The target is Immunity protein 51.

Target sequence: MAHPDDFSALEPVRFVAGITASSIIYSPGGPEYHGHSSVLDAHGIEGSGYDFTGALQAVLTDRSPESMSAVGFDPEAGMVSVYGNDTDALLVAAKELHTLIVDAAALDAALHRAAELGFED

Starting antibody Fv, with the heavy chain (HC) and light chain (LC) each numbered sequentially: VH: QVQLVQSGAEVKKPGSSVKVSCKASGGTIDKSLINWVRQAPGQGLEWMGGIIVRDDTANYAQKFQGRVTITADKSTSTAYMELSSLRSEDTAVYYCARSFVNPGGYIFGMNVWGQGTTVTVSS VL: QSVLTQPPSASGTPGQRVTISCSGSSSIIEDYDINWYQQLPGTAPKLLIYDNDFRPSGVPDRFSGSKSGTSASLAISGLQSEDEADYYCAALDQSLIVWVFGGGIKLTVL

This is the structural model for those sequences.
Amino acid sequence: MAHPDDFSALEPVRFVAGITASSIIYSPGGPEYHGHSSVLDAHGIEGSGYDFTGALQAVLTDRSPESMSAVGFDPEAGMVSVYGNDTDALLVAAKELHTLIVDAAALDAALHRAAELGFED
Amino acid sequence: QVQLVQSGAEVKKPGSSVKVSCKASGGTIDKSLINWVRQAPGQGLEWMGGIIVRDDTANYAQKFQGRVTITADKSTSTAYMELSSLRSEDTAVYYCARSFVNPGGYIFGMNVWGQGTTVTVSS
Amino acid sequence: QSVLTQPPSASGTPGQRVTISCSGSSSIIEDYDINWYQQLPGTAPKLLIYDNDFRPSGVPDRFSGSKSGTSASLAISGLQSEDEADYYCAALDQSLIVWVFGGGIKLTVL
């Protein structure tokens, strides 16, 4: 079972505990946004919480369908939010999201895949 | 980019009530805790209460329990705060402030604030 | 008596690092979510820090939050004249959905 400390190396992804479930959160638009600008431009998107959520859903669908089915998604324009009671599934999602944040090539592939799977907003 | 627009300034007599509105534009309040925070002249910020809109659940600071009623209307994206039995020390600027609440019930900081509503209580 | 106590004022010079403090019981400081708010004269407060040390988008990284024991702190590095404002700590009990604000501290930049 994953502990909150397992998420500490995955900044800027953050683990939070709510009354009814745990979540991971990420606010796009920090220093990582500068490194992604050409990828975002090529896909015609702003890099919103919706955009990153679609990319994450695509990666989880392909690489960890069990985790995809175990979590919920509630993004906003300025926020990725993934929630659930399966903290192992949240950790898988957090690791994949962190990869999308720090690796522009991974983000590019995931956005393409999200379009194929219908996860684009 | 939700924006909160509050109703205009009010001048009230002691013993009366005031109802301040807080309307969201550029989005809804469905995923929000709408907080009410007041600030008397030259004083600090004071939380009065708030409402989790999706659950229609209001919580109040102990100091205001019994005098304050906080409601929301999802169809108009508007929250309301009513303060009764007004006295001169209730003279203040009243702010509404939005905290995002995710499905797990985690409450974020108050990142969107209304412009404030000045309520003056004098005879 | 406020649940959260802040000194009434602090000062610093441009480029300096200043630390603004907020004191409370260990149960509040350790168990509650600490926020920091900036209020410029005549304006509504602005969120600087939530969840103890998390900066929302648009807040410069020269603002940082921390907490330990009976104290929470906001550090401002590279102090600028526009940082002159009132600063409030606030504590949120996530389970009871109750906020409490500190008394505020006036930061003067000389």
């Amino acid at each position: 079972m994953a502990h909150p400390d397992d998420f500490s190396a995955l900044e800027p992804v953050r683990f939070v505990a709510g009354i009814t479930a745990s979540s991971i959160i990420y606010s796009p638009g920090g220093p990582e946004y500068h490194g992604h600008s050409s990828v975002l431009d090529a896909h015609g998107i702003e890099g919103s919480g919706y955009d990153f959520t679609g990319a994450l859903q695509a990666v989880l669908t392909d690489r960890s369908p069990e985790s995809m089915s175990a979590v919920g998604f509630d993004p906003e324009a300025g926020m990725v939010s993934v929630y659930g009671n399966d903290t192992d599934a949240l950790l898988v999602a957090a690791k994949e999201l962190h990869t999308l944040i720090v690796d522009a090539a991974a983000l590019d592939a995931a956005l393409h895949r999200a379009a194929e799977l219908g996860f684009e907003d | 980019q939700v924006q909160l627009v509050q109703s205009g300034a009010e001048v009230k007599k002691p013993g009366s009530s005031v109802k301040v509105s807080c309307k969201a534009s550029g989005g809804t309040i469905d995923k929000s805790l709408i907080n009410w925070v007041r600030q008397a002249p030259g004083q600090g910020l004071e939380w009065m209460g708030g409402i989790i809109v999706r659950d229609d659940t209001a919580n109040y600071a102990q100091k205001f329990q019994g005098r304050v009623t906080i409601t929301a209307d999802k169809s108009t994206s508007t929250a309301y705060m009513e303060l009764s039995s007004l006295r001169s020390e209730d003279t203040a600027v009243y702010y509404c402030a939005r905290s995002f609440v995710n499905p797990g019930g985690y409450i974020f900081g108050m990142n969107v604030w209304g412009q404030g509503t000045t309520v003056t209580v004098s005879s | 008596q406020s649940v959260l106590t802040q000194p009434p004022s602090a000062s610093g010079t441009p480029g300096q690092r200043v630390t603004i403090s907020c004191s409370g019981s260990s149960s509040i400081i350790e168990d509650y979510d600490i926020n920091w708010y900036q209020q410029l004269p005549g304006t509504a407060p602005k969120l600087l820090i939530y969840d103890n040390d998390f900066r929302p988008s648009g807040v410069p990284d020269r603002f940082s939050g921390s907490k330990s024991g009976t104290s929470a702190s906001l550090a401002i590095s590279g102090l600028q004249s526009e940082d002159e404002a009132d600063y409030y700590c606030a504590a949120l009990d996530q389970s009871l959905i109750v906020w409490v604000f500190g008394g505020g501290i006036k930061l003067t930049v000389l």

All structures and binding effects here are computed predictions, not measurements.

The first mutant is HC Y106N, and its predicted binding is on par with that of the starting parent. Asparagine keeps tyrosine's contact with target V16 and adds a hydrogen bond to the backbone of target A17. Meanwhile, HC F100 gains contact with target S81, but HC G104 loses backbone bonds to target I19 and A21. The gains and losses may cancel, and the parent stays.

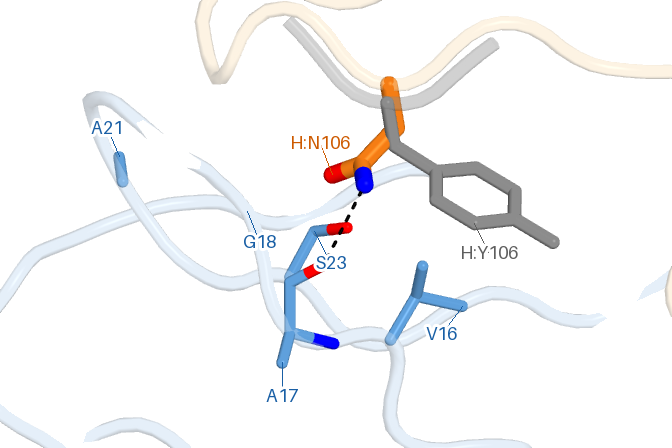
HC Y106N near target V16 and A17, with the old side chain gray, the new one orange and target residues blue. These views use one predicted model apiece and draw its polar contacts as dashes; the discussion ignores those that don't recur across predictions.

Mutant HC G104A shows a gain in predicted affinity. Alanine preserves glycine's backbone hydrogen bonds to the target loop at I19, T20 and A21, and now also rests against A21. Its methyl group probably fills a little spare room without disturbing the backbone pairing. This becomes the parent.

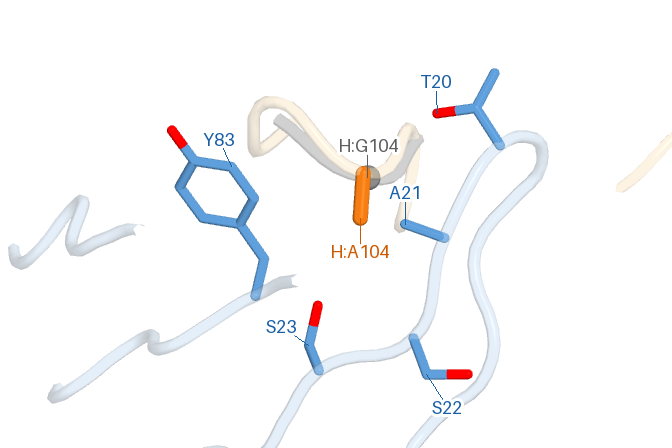
HC G104A beside target T20, A21 and S22.

Grafting LC D53P and S57T onto the parent loosens its modelled grip. Proline gives up a salt bridge to target R14, although LC D33 picks one up. Threonine keeps serine's hydrogen bond to the target P28 backbone, but trades the one to target G78 for one to target S27. Losing the acid is a plausible cost, though the two effects can't be separated.

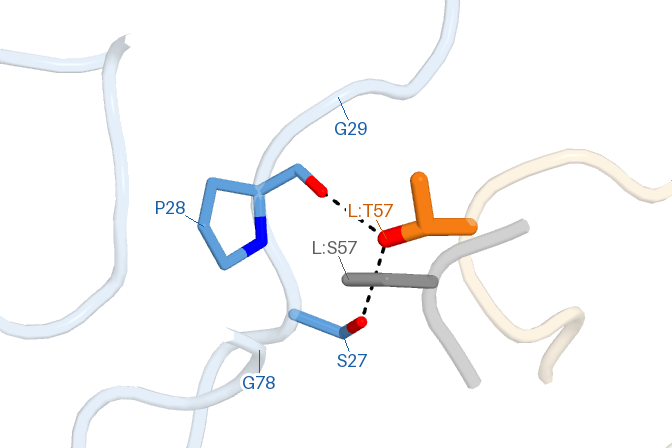
LC S57T with target S27, P28 and G78.

Next is LC S57V, whose predicted binding is weaker than the parent's. Serine's hydroxyl bonds to the target backbone at P28 and G78, whereas valine only grazes that loop. A side chain with no polar group seems a poor partner for these backbone atoms.

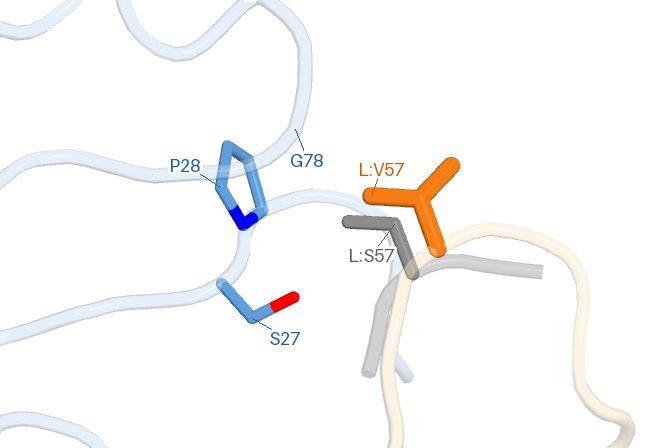
LC S57V with target S27, P28 and G78.

For HC N102Y with LC P56S, the prediction is a large loss in affinity. The mutant can't be placed reliably on the target, so its contacts are unknown. In the parent, HC N102 hydrogen-bonds to target S23 and S81, while LC P56 only brushes target S27. That makes the bulky tyrosine the likelier culprit, but it isn't tested alone.

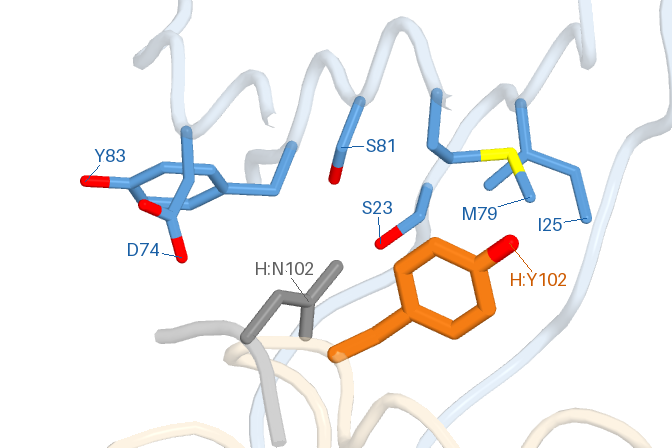
HC N102Y near target S23, S81 and Y83.

Putting LC D51W and S95F into the parent greatly loosens its predicted hold, and no dependable binding mode emerges. Tryptophan removes an acid that pairs with target R14, and phenylalanine adds a ring where serine just reaches target I19. Lost charge, added bulk or both could be responsible.

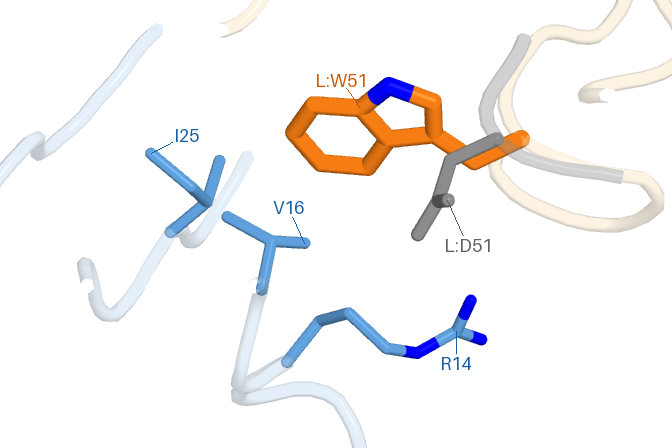
LC D51W near target R14, V16 and I25.

With LC P56Q, computed binding is about level with the parent's. Proline makes only glancing contact with target S27 and glutamine makes no lasting contact, so this side chain appears to contribute little. The mutation isn't carried forward.

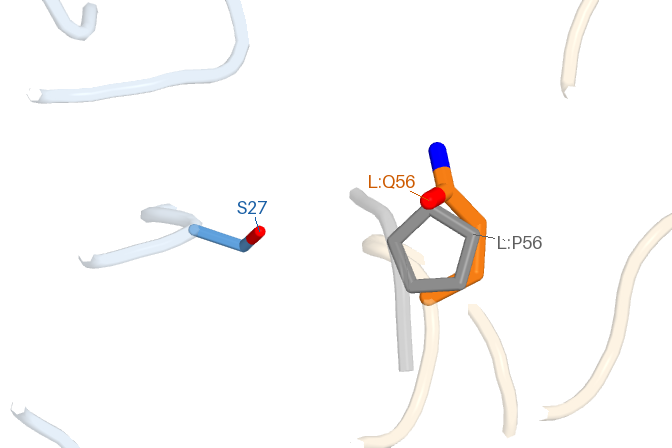
LC P56Q beside target S27.

The double mutant HC F100H, LC F54E shows a loss in predicted affinity. Histidine hydrogen-bonds to target D74 and E76, where phenylalanine only packed. Glutamate gains a salt bridge to target R14 but gives up the LC ring's contacts with target I25, Y26 and S27. Elsewhere, LC Y50 gains a bond to target S27 and HC K31 stops packing against target D74. The new polar contacts may not repay the lost packing and the cost of shedding water, though neither mutation is isolated.

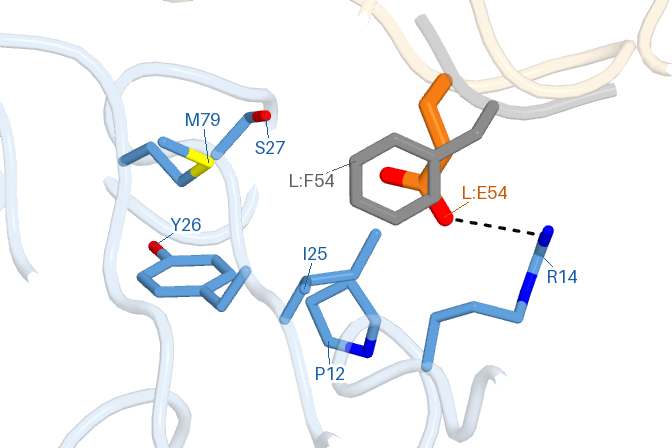
LC F54E with target R14, I25, Y26 and S27.

Introducing HC Y106L sharply weakens the modelled grip. Leucine still lies against target V16, as tyrosine does, and LC Y50 even gains contact with target M79. The contacts don't explain a drop this large.

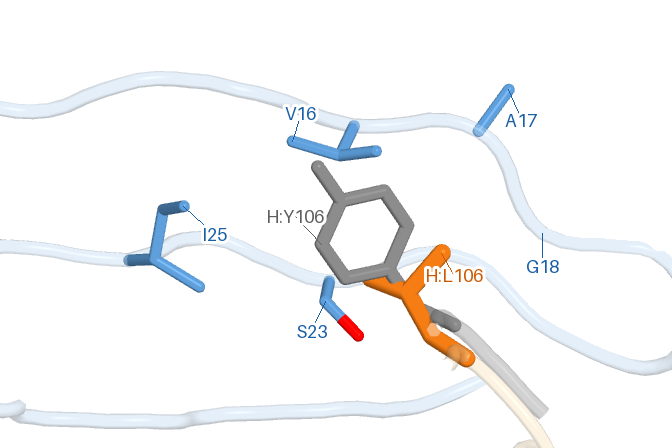
HC Y106L near target V16, A17 and G18.

At the same position, HC Y106M is predicted to bind more weakly than the parent. It too keeps the contact with target V16. HC K31 adds a salt bridge to target E76, and LC Y50 reaches target S27 and M79, so again no lost contact accounts for the result. Since asparagine is tolerated in the starting design, this site may prefer a flat, polar group to an aliphatic one.

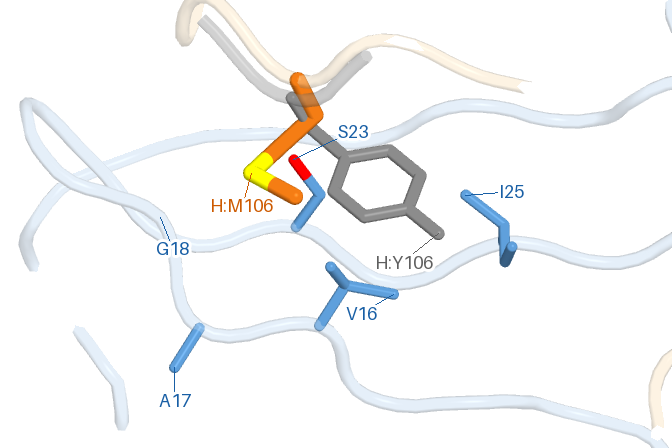
HC Y106M near target V16, A17 and G18.

Mutant HC G105N comes out with a loss in computed affinity. Glycine skims target G18, I19 and T20, while asparagine packs against I19. The extra contact doesn't help, perhaps because this part of CDR-H3 needs glycine's small size or backbone freedom.

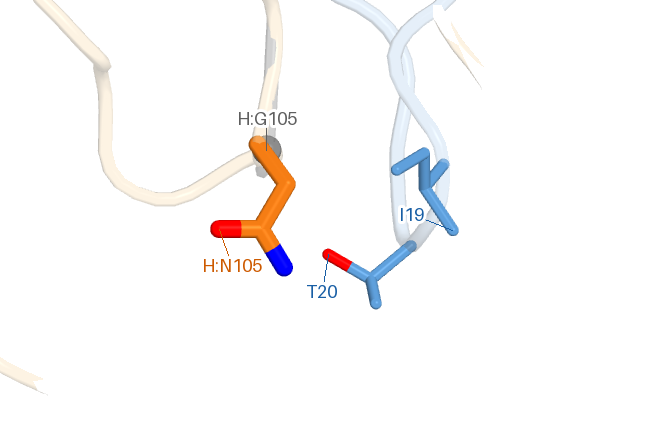
HC G105N beside target I19 and T20.

Adding HC N102H and Y106R together greatly loosens the predicted grip and leaves no trustworthy complex to inspect. The pair replaces both the amide that bonds to target S23 and S81 and the ring that covers target V16. Either change could matter, and the HC G104A mutant remains the parent.

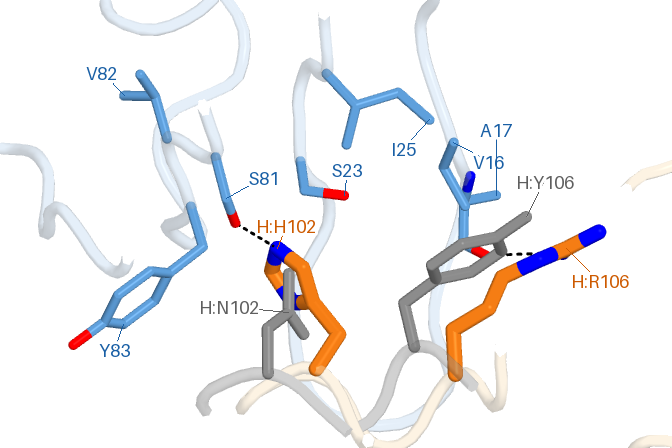
HC N102H and Y106R with target V16, S23 and S81.

Then comes HC P103G, whose predicted binding is much stronger than the parent's. Proline's packing against target D74 and Y83 gives way to a backbone hydrogen bond to D74. Nearby, HC A104 gains contact with target S22, and HC Y106 with target G18. Glycine has the backbone NH that proline lacks, and its flexibility probably lets the loop settle closer. This is the new parent, carrying HC P103G and G104A.

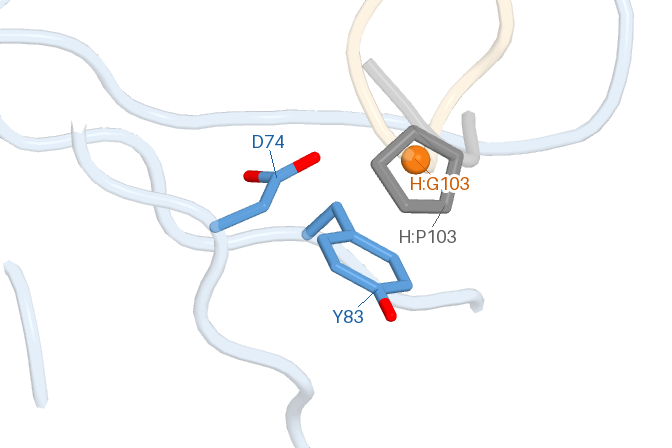
HC P103G with target D74 and Y83.

Mutant HC F100R shows essentially no change in predicted affinity. Phenylalanine lies across target D74, E76, M79 and S81. Arginine forms salt bridges with both acids and bonds to the D74 backbone, but leaves M79 and S81, while HC Y106 loses contact with target G18. It looks like an even trade of packing for charge pairing, and the parent keeps phenylalanine.

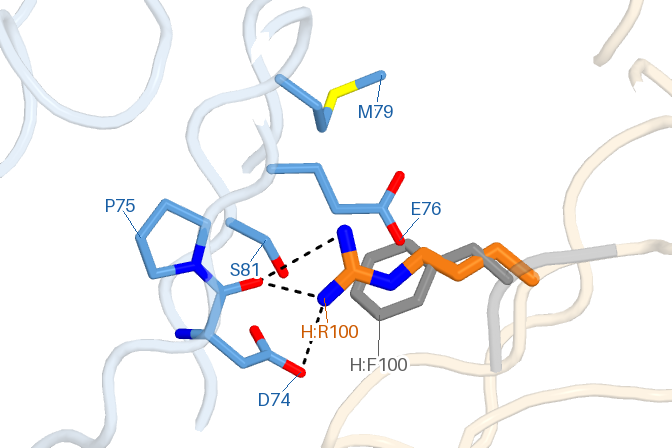
HC F100R with target D74, E76, M79 and S81.

Grafting LC F54I and S57R onto the parent improves its modelled grip. Isoleucine retains contact with target R14 but not target I25 or S27. Arginine swaps serine's bonds to the target backbone at P28 and G78 for backbone bonds at E46 and A77, and rests against target S48 and G78. The LC R55 backbone also bonds to target S27, and HC Y106 reaches target A17. Arginine's reach is an appealing explanation, but the gain belongs to the pair, and both are carried forward.

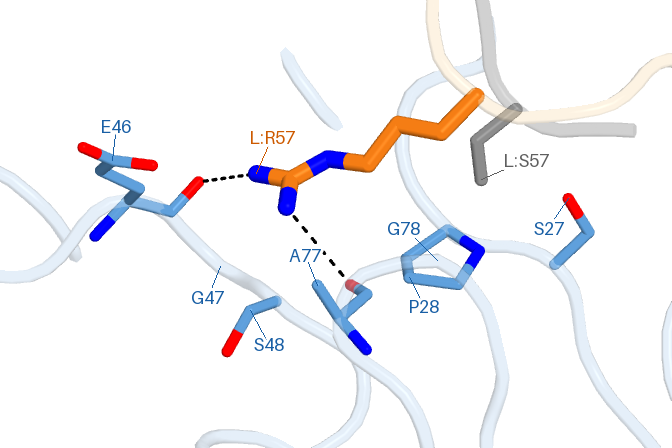
LC S57R with target E46, S48, A77 and G78.

With HC A104Y, predicted binding is far weaker than the parent's, and the mutant has no reliable placement. Alanine sits against target A21 and S22 while its backbone pairs with target I19 through A21. A space that takes a methyl group probably can't hold a tyrosine ring without breaking that pairing.

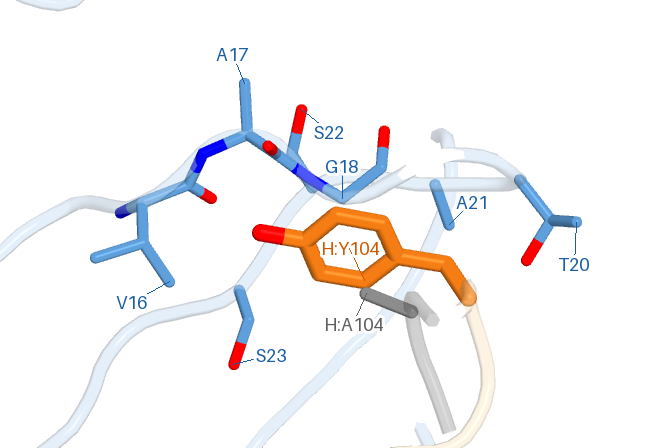
HC A104Y laid onto the parent's pose, near target T20, A21 and S22.

The best design overall carries HC P103G and G104A with LC F54I and S57R, and is predicted to bind far better than the start.

Its sequence: VH: QVQLVQSGAEVKKPGSSVKVSCKASGGTIDKSLINWVRQAPGQGLEWMGGIIVRDDTANYAQKFQGRVTITADKSTSTAYMELSSLRSEDTAVYYCARSFVNGAGYIFGMNVWGQGTTVTVSS VL: QSVLTQPPSASGTPGQRVTISCSGSSSIIEDYDINWYQQLPGTAPKLLIYDNDIRPRGVPDRFSGSKSGTSASLAISGLQSEDEADYYCAALDQSLIVWVFGGGIKLTVL

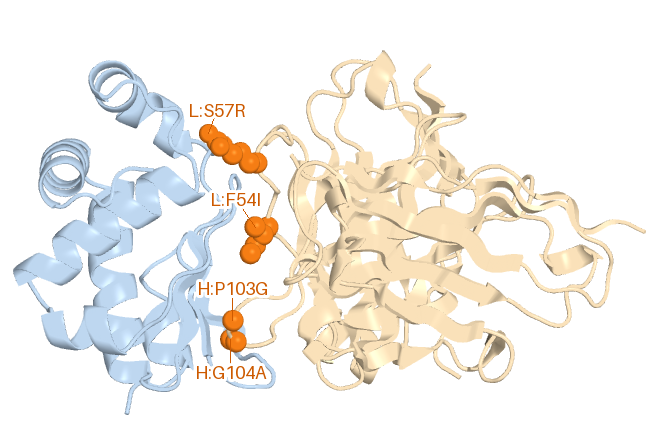
The final complex, with the target pale blue, the binder pale orange and side chains that differ from the start as orange spheres.

Against this target, the predictions favor a CDR-H3 whose small residues bring its backbone close. That means glycine at HC 103 to bond with target D74, alanine at HC 104 to pair with target I19 through A21, and glycine at HC 105. Around them, HC N102 links target S23 and S81, HC R98 pairs with target E76, and HC F108 covers target I25 and M79. HC 100 accepts phenylalanine or arginine. HC 106, over target V16, favors tyrosine, with asparagine comparable in the starting design.

On the light chain, the favored design keeps the acids LC D51 and D53 on target R14, with LC Y50 against target M79. It combines isoleucine at LC 54 with arginine at LC 57, where a side chain able to hydrogen-bond to the target backbone seems useful.

The predictions argue against a large ring at HC 104, asparagine at HC 105, leucine or methionine at HC 106, and valine at LC 57. Putting a ring at HC 102 or removing either CDR-L2 acid also looks risky, although that evidence comes only from double mutants.